Mutations in a minibinder against a DUF306 domain-containing protein

The binder covers a largely helical surface on a DUF306 domain-containing protein from Roseibium sp. TrichSKD4. That surface joins the target's N-terminal region to a later loop and helix, and mixes aromatic, aliphatic and charged side chains. All structures and binding effects described here are computed predictions, not experimental measurements.

Target sequence: MAQAEGYWQQIRIYKMTNRFLKWGAFSLSALALSVAVSLPQVRANGTAPVVLVGTWKAEEIAGEPVNAKVQSTLGIKHDGQVSGSGGCNNILGQMEGDRDTVSFGPLATTKKLCPDDVMKQEYAFLSALNEARSYTANKTTLELVDGSGNLLAKLVRQ

Starting binder, 76 residues: DKMLDKLEKLMDLLEEFGIELPDEIGDMVVDFLMNNPNPSGKEKEEFLEKIEKAAIKHHMNALKIYYFKMLLIKVL

Predicted complex (target, then binder):
């Protein structure tokens, strides 16, 4: 009996919650000429809806309240630049959105190692940003929603 | 047993984080722990590189791979 092989399968793996659809990558030929230069780095047209601009702090992620001692924050500028913290590591990136939709591009993070509970909240927060496809927002609150209509996170404006 | 303790701890953490591993990746972890009860820093580093390559081959997303590796570091 193989002692190591198959052991993992017998133990049954934890439920996964990853609907991380990361994707990316369609560099198109369009470029070619554009003299383009550059691919199109998305820009330029005011990529963030005004209601999203500002600084937001997560209060609930994936249906669970956050640890209040851990700051999971999201800053959005008018040009769609994103900054903030997952709780342990700083984040930087870009978002795009319109009246109903939102998408956070690839997020760069620092690589600090923190206690498990801080890292768990950070992972849940970054996962919510990665999965977000639509939102509901007003002057005080932001709710991020995935492509199936499930609530991912609730944030409050700082 | 030390291997079983490490494996149980990793499995608890993976469940807590909601990270599910492809069977091949899980088997690699079990195999490493069985063959390396007290791994050196170099052995750990080589394993982390090997498992990252396998995770990419199995189409795990980058965020999940990163946190999986961080949990491995805490357990190994």
């Amino acid at each position: 009996m193989a002692q190591a092989e198959g052991y993992w399968q017998q133990i049954r793996i934890y439920k996964m919650t990853n609907r991380f659809l990361k994707w990316g990558a369609f560099s198109l030929s369009a470029l070619a000429l554009s003299v383009a230069v550059s691919l199109p780095q998305v820009r330029a047209n005011g990529t963030a809806p005004v209601v999203l601009v500002g600084t937001w702090k997560a209060e609930e992620i994936a249906g669970e309240p956050v640890n209040a001692k851990v700051q999971s924050t999201l800053g959005i500028k008018h040009d769609g630049q994103v900054s903030g913290s997952g709780g342990c590591n700083n984040i930087l990136g870009q978002m795009e959105g319109d009246r109903d939709t939102v998408s956070f591009g690839p997020l760069a993070t620092t690589k600090k190692l923190c206690p498990d509970d801080v890292m768990k909240q950070e992972y849940a927060f970054l996962s919510a940003l990665n999965e977000a496809r639509s939102y509901t927002a007003n002057k005080t609150t932001l709710e991020l929603v995935d492509g199936s209509g499930n609530l991912l996170a609730k944030l409050v404006r700082q | 047993d030390k291997m079983l303790d490490k494996l149980e701890k990793l499995m608890d953490l993976l469940e807590e984080f909601g990270i599910e591993l492809p069977d091949e990746i899980g088997d690699m972890v079990v195999d490493f722990l069985m063959n390396n009860p007290n791994p050196s820093g170099k052995e750990k580093e080589e394993f982390l590189e090997k498992i990252e390559k396998a995770a990419i081959k199995h189409h795990m997303n980058a965020l999940k791979i990163y946190y999986f590796k961080m949990l491995l570091i805490k357990v190994l």

Binder helices 1 and 2 meet the target around W8, while helices 1 and 4 meet the stretch from K111 to S127. Each candidate is made from the incumbent, the best design so far, and compared with it. Mutations always refer to the binder.

The first candidate carries L4→F, E15→M and F17→H, and predicted affinity falls sharply. No reliable pose emerges. Of these helix 1 residues, only F17 has steady contacts in the incumbent, lying against target M119, K120 and Y123. A smaller, more polar histidine may cover that patch poorly, although the mutations cannot be separated.

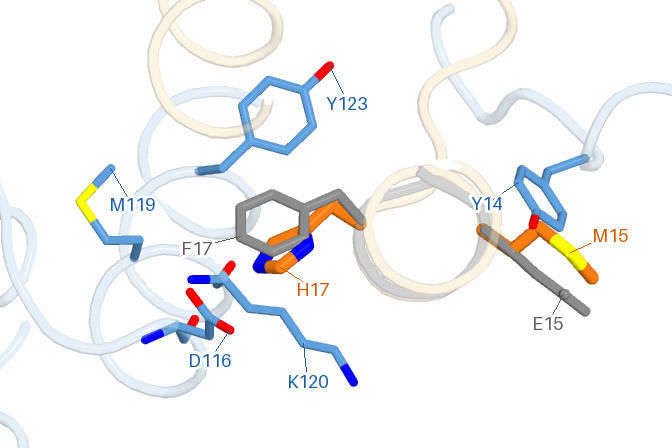
F17→H and E15→M overlaid on the earlier pose near target M119, K120 and Y123, with old side chains gray, new ones orange and target residues blue. Each close-up shows one of several predicted models, with close polar atoms joined by dashes; the text goes by what most predictions agree on, which may be fewer bonds.

Combining D12→Y, L63→N and K74→N is expected to reduce affinity greatly, and leaves the binding mode uncertain. On helix 4, L63 rests on target Y123, L126 and S127. K74 lies along target L113 and D116, hydrogen-bonds to the C114 backbone and forms a salt bridge with D116. Asparagine offers neither leucine's nonpolar surface nor lysine's reach and charge, so either loss could matter.

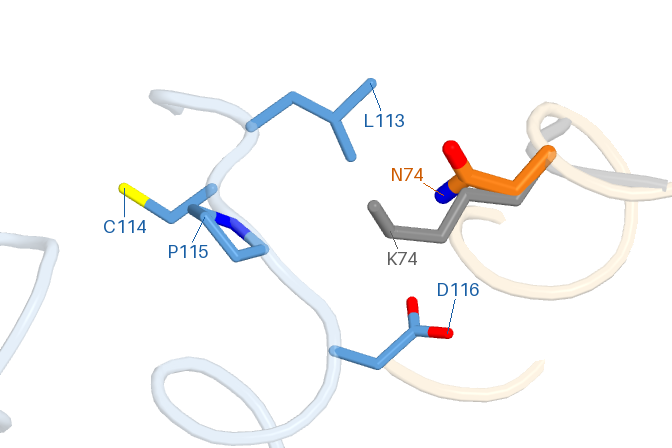
K74→N overlaid on the earlier pose beside target L113, C114 and D116.

With F17→R, N61→E and K64→I, predicted affinity drops steeply. The complex cannot be modelled with confidence. Binder N61 has no lasting target contact and K64 only grazes target Y123, which makes F17 the likeliest source. Arginine would replace its nonpolar ring with a positive charge near target K120.

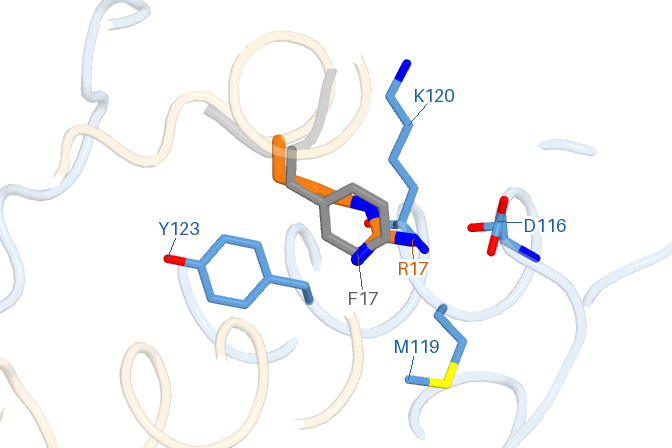
F17→R overlaid on the earlier pose beside target M119, K120 and Y123.

K74→Y alone is expected to reduce affinity severely. No dependable pose remains, and here a single mutation is responsible. Tyrosine cannot form the salt bridge with target D116, and its rigid ring probably cannot follow lysine's path along L113 to the C114 backbone.

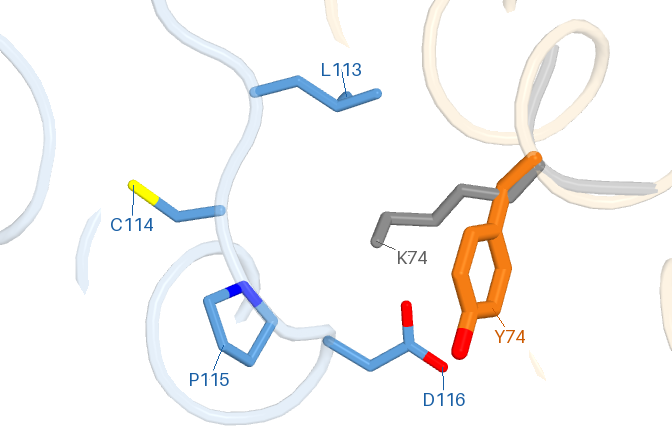
K74→Y overlaid on the earlier pose beside target L113, C114 and D116.

A62→R leaves predicted affinity about the same. Where alanine on helix 4 makes no steady contact, arginine hydrogen-bonds to the backbone of target L107, but binder K74 loses its packing against target D116. The gain and loss may offset each other. The starting design remains the incumbent.

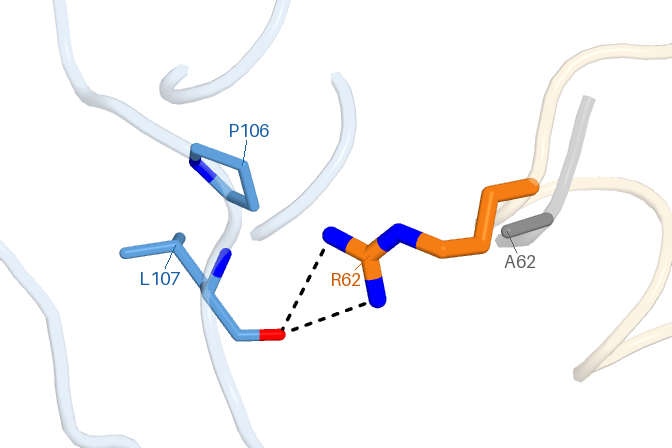
A62→R beside target P106 and L107.

Predicted affinity falls with F17→Y, D31→V and K74→N, and the pose is uncertain. D31, on helix 2, only brushes target A4. Tyrosine keeps a ring at position 17 but adds a hydroxyl, while asparagine again removes the charge that pairs with target D116. Their separate effects are unknown.

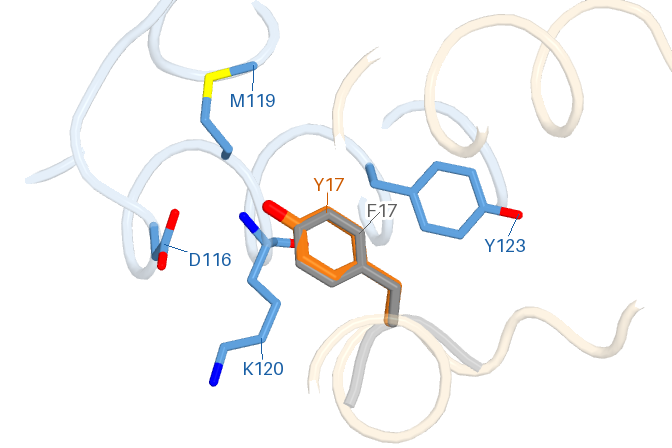
F17→Y beside target D116, M119, K120 and Y123.

L4→M, M11→I and E16→M, all on helix 1, are together expected to enhance affinity. M4 reaches target I11, whereas leucine made no steady contact. The isoleucine at binder position 11 keeps methionine's contacts with target W8 and I11 and adds R12 and K15. M16 lies against target D116, D117 and K120, where glutamate only skimmed K120. Broader packing and the removal of a negative charge near the target aspartates plausibly contribute. All three mutations enter the incumbent.

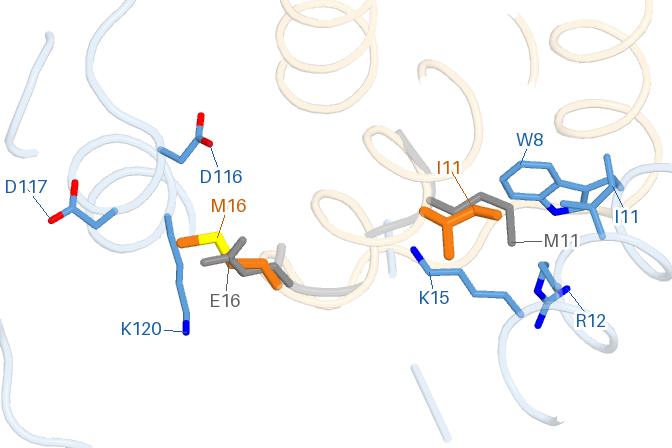
M11→I and E16→M with target W8, I11, R12, K15, D116, D117 and K120.

For L14→G, E15→Y and F17→H, the predicted loss of affinity is large. No trustworthy pose is found. Glycine removes the side chain that rests on target W8 and may loosen helix 1. Tyrosine gives up the salt bridge that E15 now makes with target R19, and histidine again replaces the ring against Y123.

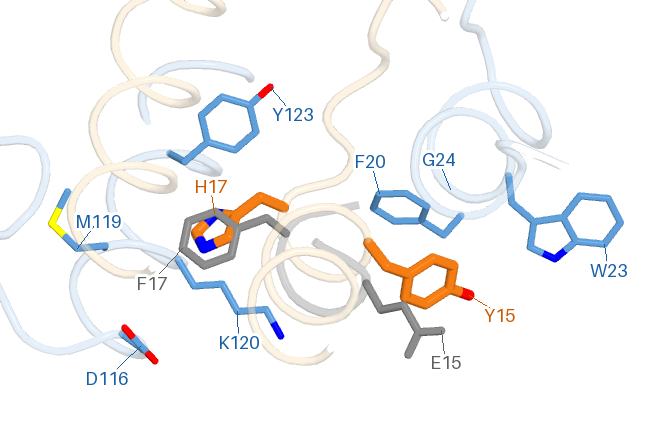
F17→H and E15→Y with target F20, W23, M119, K120 and Y123.

A candidate bearing L7→W, F17→V and K64→I shows a steep fall in predicted affinity, with no settled binding mode. Binder L7 lightly touches target W8 and I11, and tryptophan may be too bulky there. Valine keeps position 17 nonpolar but is probably too short to span target M119, K120 and Y123.

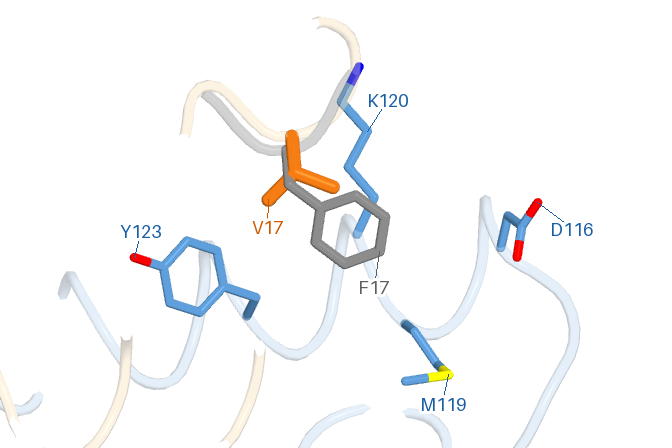
F17→V overlaid on the earlier pose beside target M119, K120 and Y123.

I19→T, G26→A and L63→K are expected to reduce affinity greatly. The binder's placement becomes unreliable. I19, in the loop after helix 1, and L63 both lean on target Y123, so threonine and lysine bring polar groups to a ring previously met by hydrocarbon. Alanine also adds bulk where helix 2 passes close to target W8.

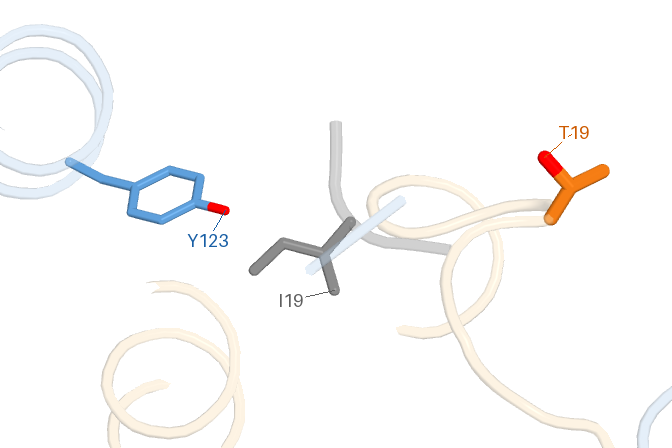
I19→T overlaid on the earlier pose beside target Y123.

With N36→H, A55→G and K69→E, predicted affinity rises. Loop positions 36 and 55 make no steady target contact before or after. On helix 4, the charge reversal gives E69 a salt bridge with target K111. Nearby, binder M70 gains packing on K111 and Y66 hydrogen-bonds to the target T109 backbone, although Y67 loses contact with target M119. Binder M34 trades target Y7 for Q3. Charge pairing is a plausible explanation, but it is not tested alone. This candidate becomes the incumbent.

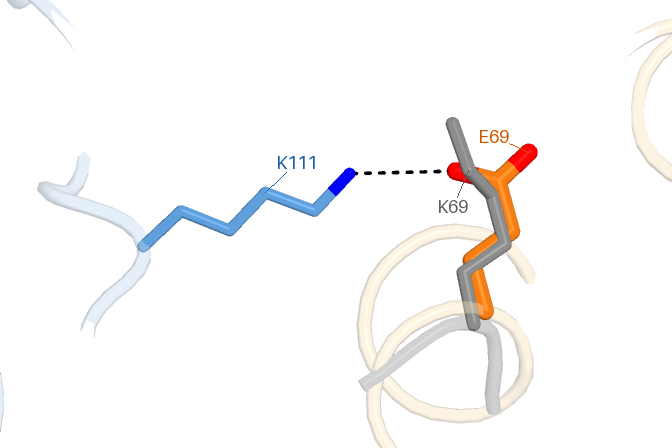
K69→E beside target K111.

K9→H, Y67→V and E69→Q bring a large drop in predicted affinity, and no pose can be assigned with confidence. Y67, on helix 4, hydrogen-bonds to target E122 and packs against E122, Y123 and L126. Valine lacks both its hydroxyl and its broad ring. Glutamine also forfeits the salt bridge with target K111, while K9 has no steady contact to lose.

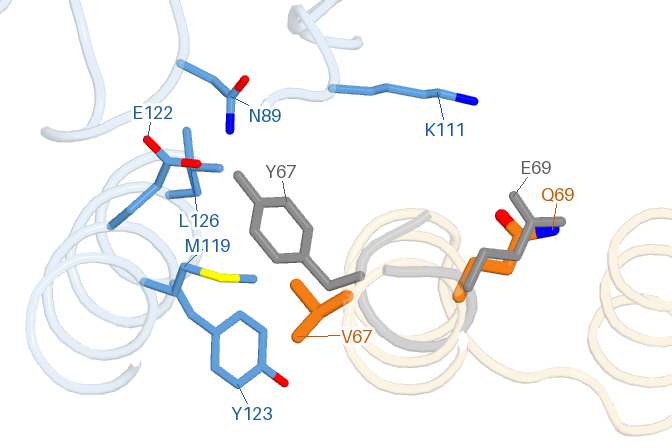
Y67→V and E69→Q with target K111, E122, Y123 and L126.

Affinity is expected to fall sharply with L7→V, L14→E and F17→Y. The binding mode is again unresolved. Both leucines lie against target W8, so shortening one and charging the other probably weakens its nonpolar cover. The contribution of tyrosine at position 17 remains unclear.

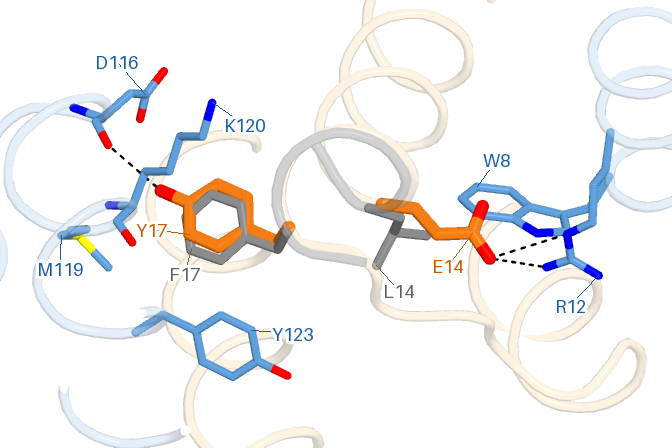
F17→Y and L14→E with target W8, R12, M119, K120 and Y123.

E8→Q, D12→E and L14→R are expected to reduce affinity. The binder shifts, and none of the new side chains holds a steady target contact. The salt bridge from D12 to target K15 disappears, and target W8 loses contact with both binder position 14 and V30. A new salt bridge between binder K9 and target D116 apparently does not compensate.

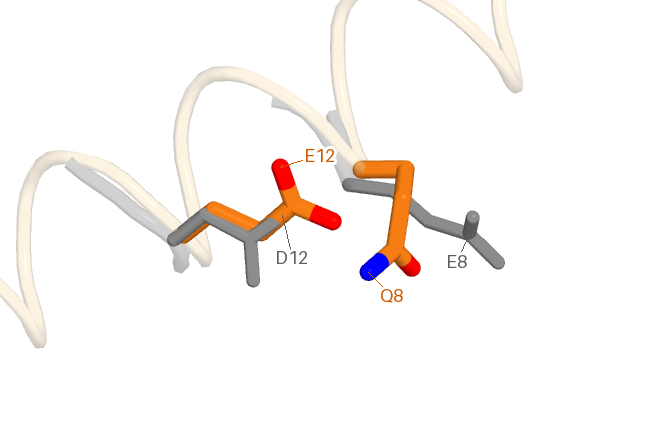
E8→Q and D12→E with the old binder overlaid on the new pose and no target residue near enough to be drawn.

Y66→Q alone raises predicted affinity. Tyrosine on helix 4 hydrogen-bonds to the target T109 backbone and packs against K111. Glutamine also bonds to T109 and keeps the K111 contact, so a slimmer, flexible polar side chain may fit this loop better. Elsewhere, binder I11 gains packing on target R12, and binder D23 on target Q9. The E69 salt bridge and a contact between binder K74 and target M119 are lost, suggesting that neither is essential. The mutation is carried into the incumbent.

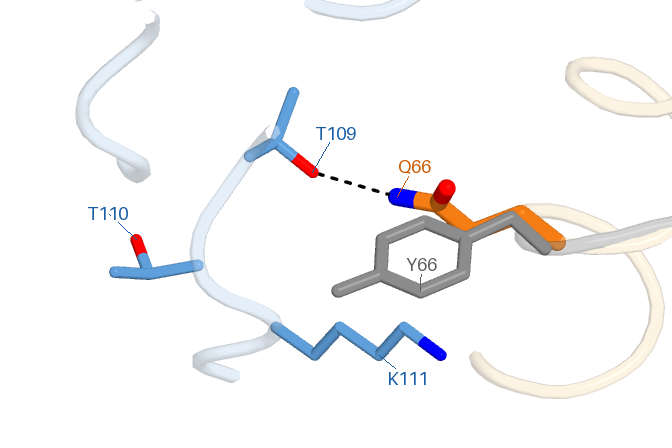
Y66→Q beside target T109, T110 and K111.

After L7→D, D23→E and L71→F, predicted affinity falls a long way. The binder moves, so that D7 meets target Y7, E23 forms a salt bridge with target R19 in place of the Q9 contact, and F71 packs against target M119 and K120. Meanwhile, binder I11 loses target W8, R12 and K15. The new contacts seem to be a poor exchange for the original seating of helix 1.

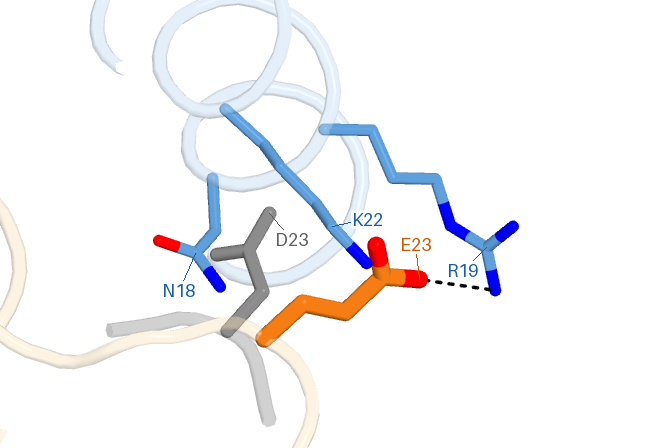
D23→E near target N18, R19 and K22, with the old binder overlaid on the new pose.

G26→K, D27→K and L63→A lower predicted affinity. In a shifted pose, K26 packs against target W8, which glycine only grazed. D27 had touched target A4 and E5 and hydrogen-bonded to the G6 and W8 backbone, whereas K27 meets only M1. Lysine cannot accept hydrogen bonds from backbone amides as aspartate can. A63 makes only faint contact with target Y123 and N130, giving up leucine's packing. Both losses plausibly contribute.

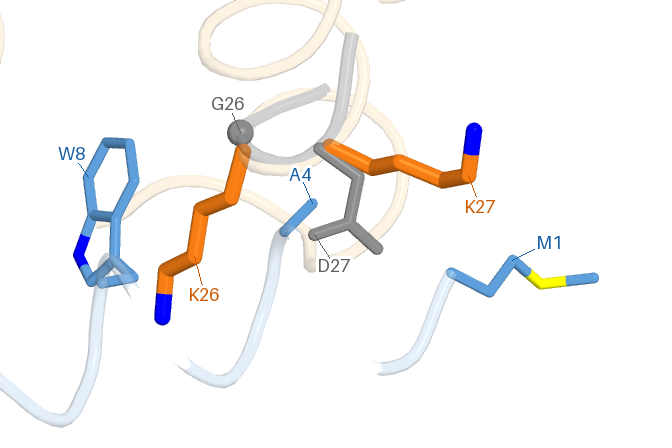
D27→K and G26→K near target M1, A4 and W8, with the old binder overlaid on the new pose.

The best design overall is the Y66→Q candidate, which also carries L4→M, M11→I, E16→M, N36→H, A55→G and K69→E. Its predicted affinity is far above that of the starting binder, and its interface is modelled with confidence.

Final binder: DKMMDKLEKLIDLLEMFGIELPDEIGDMVVDFLMNHPNPSGKEKEEFLEKIEKAGIKHHMNALKIQYFEMLLIKVL

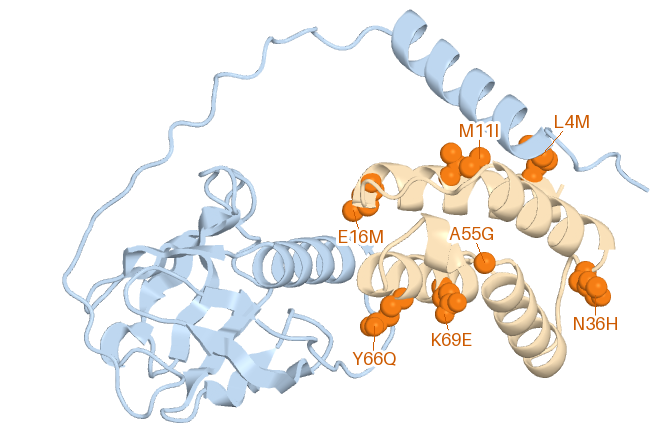
The final complex, with the target pale blue, the binder pale orange and side chains that differ from the start shown as orange spheres.

The predictions favor nonpolar cover over two aromatic patches on this target. Binder I11, L14, L21 and V30 surround target W8, while binder F17, I19, L63 and Y67 meet target Y123 and its neighbors. Every candidate that replaces L14, F17 or L63 has lower predicted affinity, though each also carries other mutations. Methionine at binder position 16 appears to extend the packing to target D116 and K120.

Around these patches, the predictions favor well-placed polar groups. The clearest cases, each tested alone, are binder K74, whose long, positive side chain reaches target C114 and D116, and Q66, which bonds to target T109. The favored design also keeps D27 against the target's N-terminal backbone, the Y67 hydroxyl at target E122, and acidic residues at positions 12 and 15 facing target K15 and R19. The changes to avoid are shrinking or charging the nonpolar residues on the two patches, removing the lysine at position 74, and gaining peripheral contacts at the cost of moving helix 1 off target W8.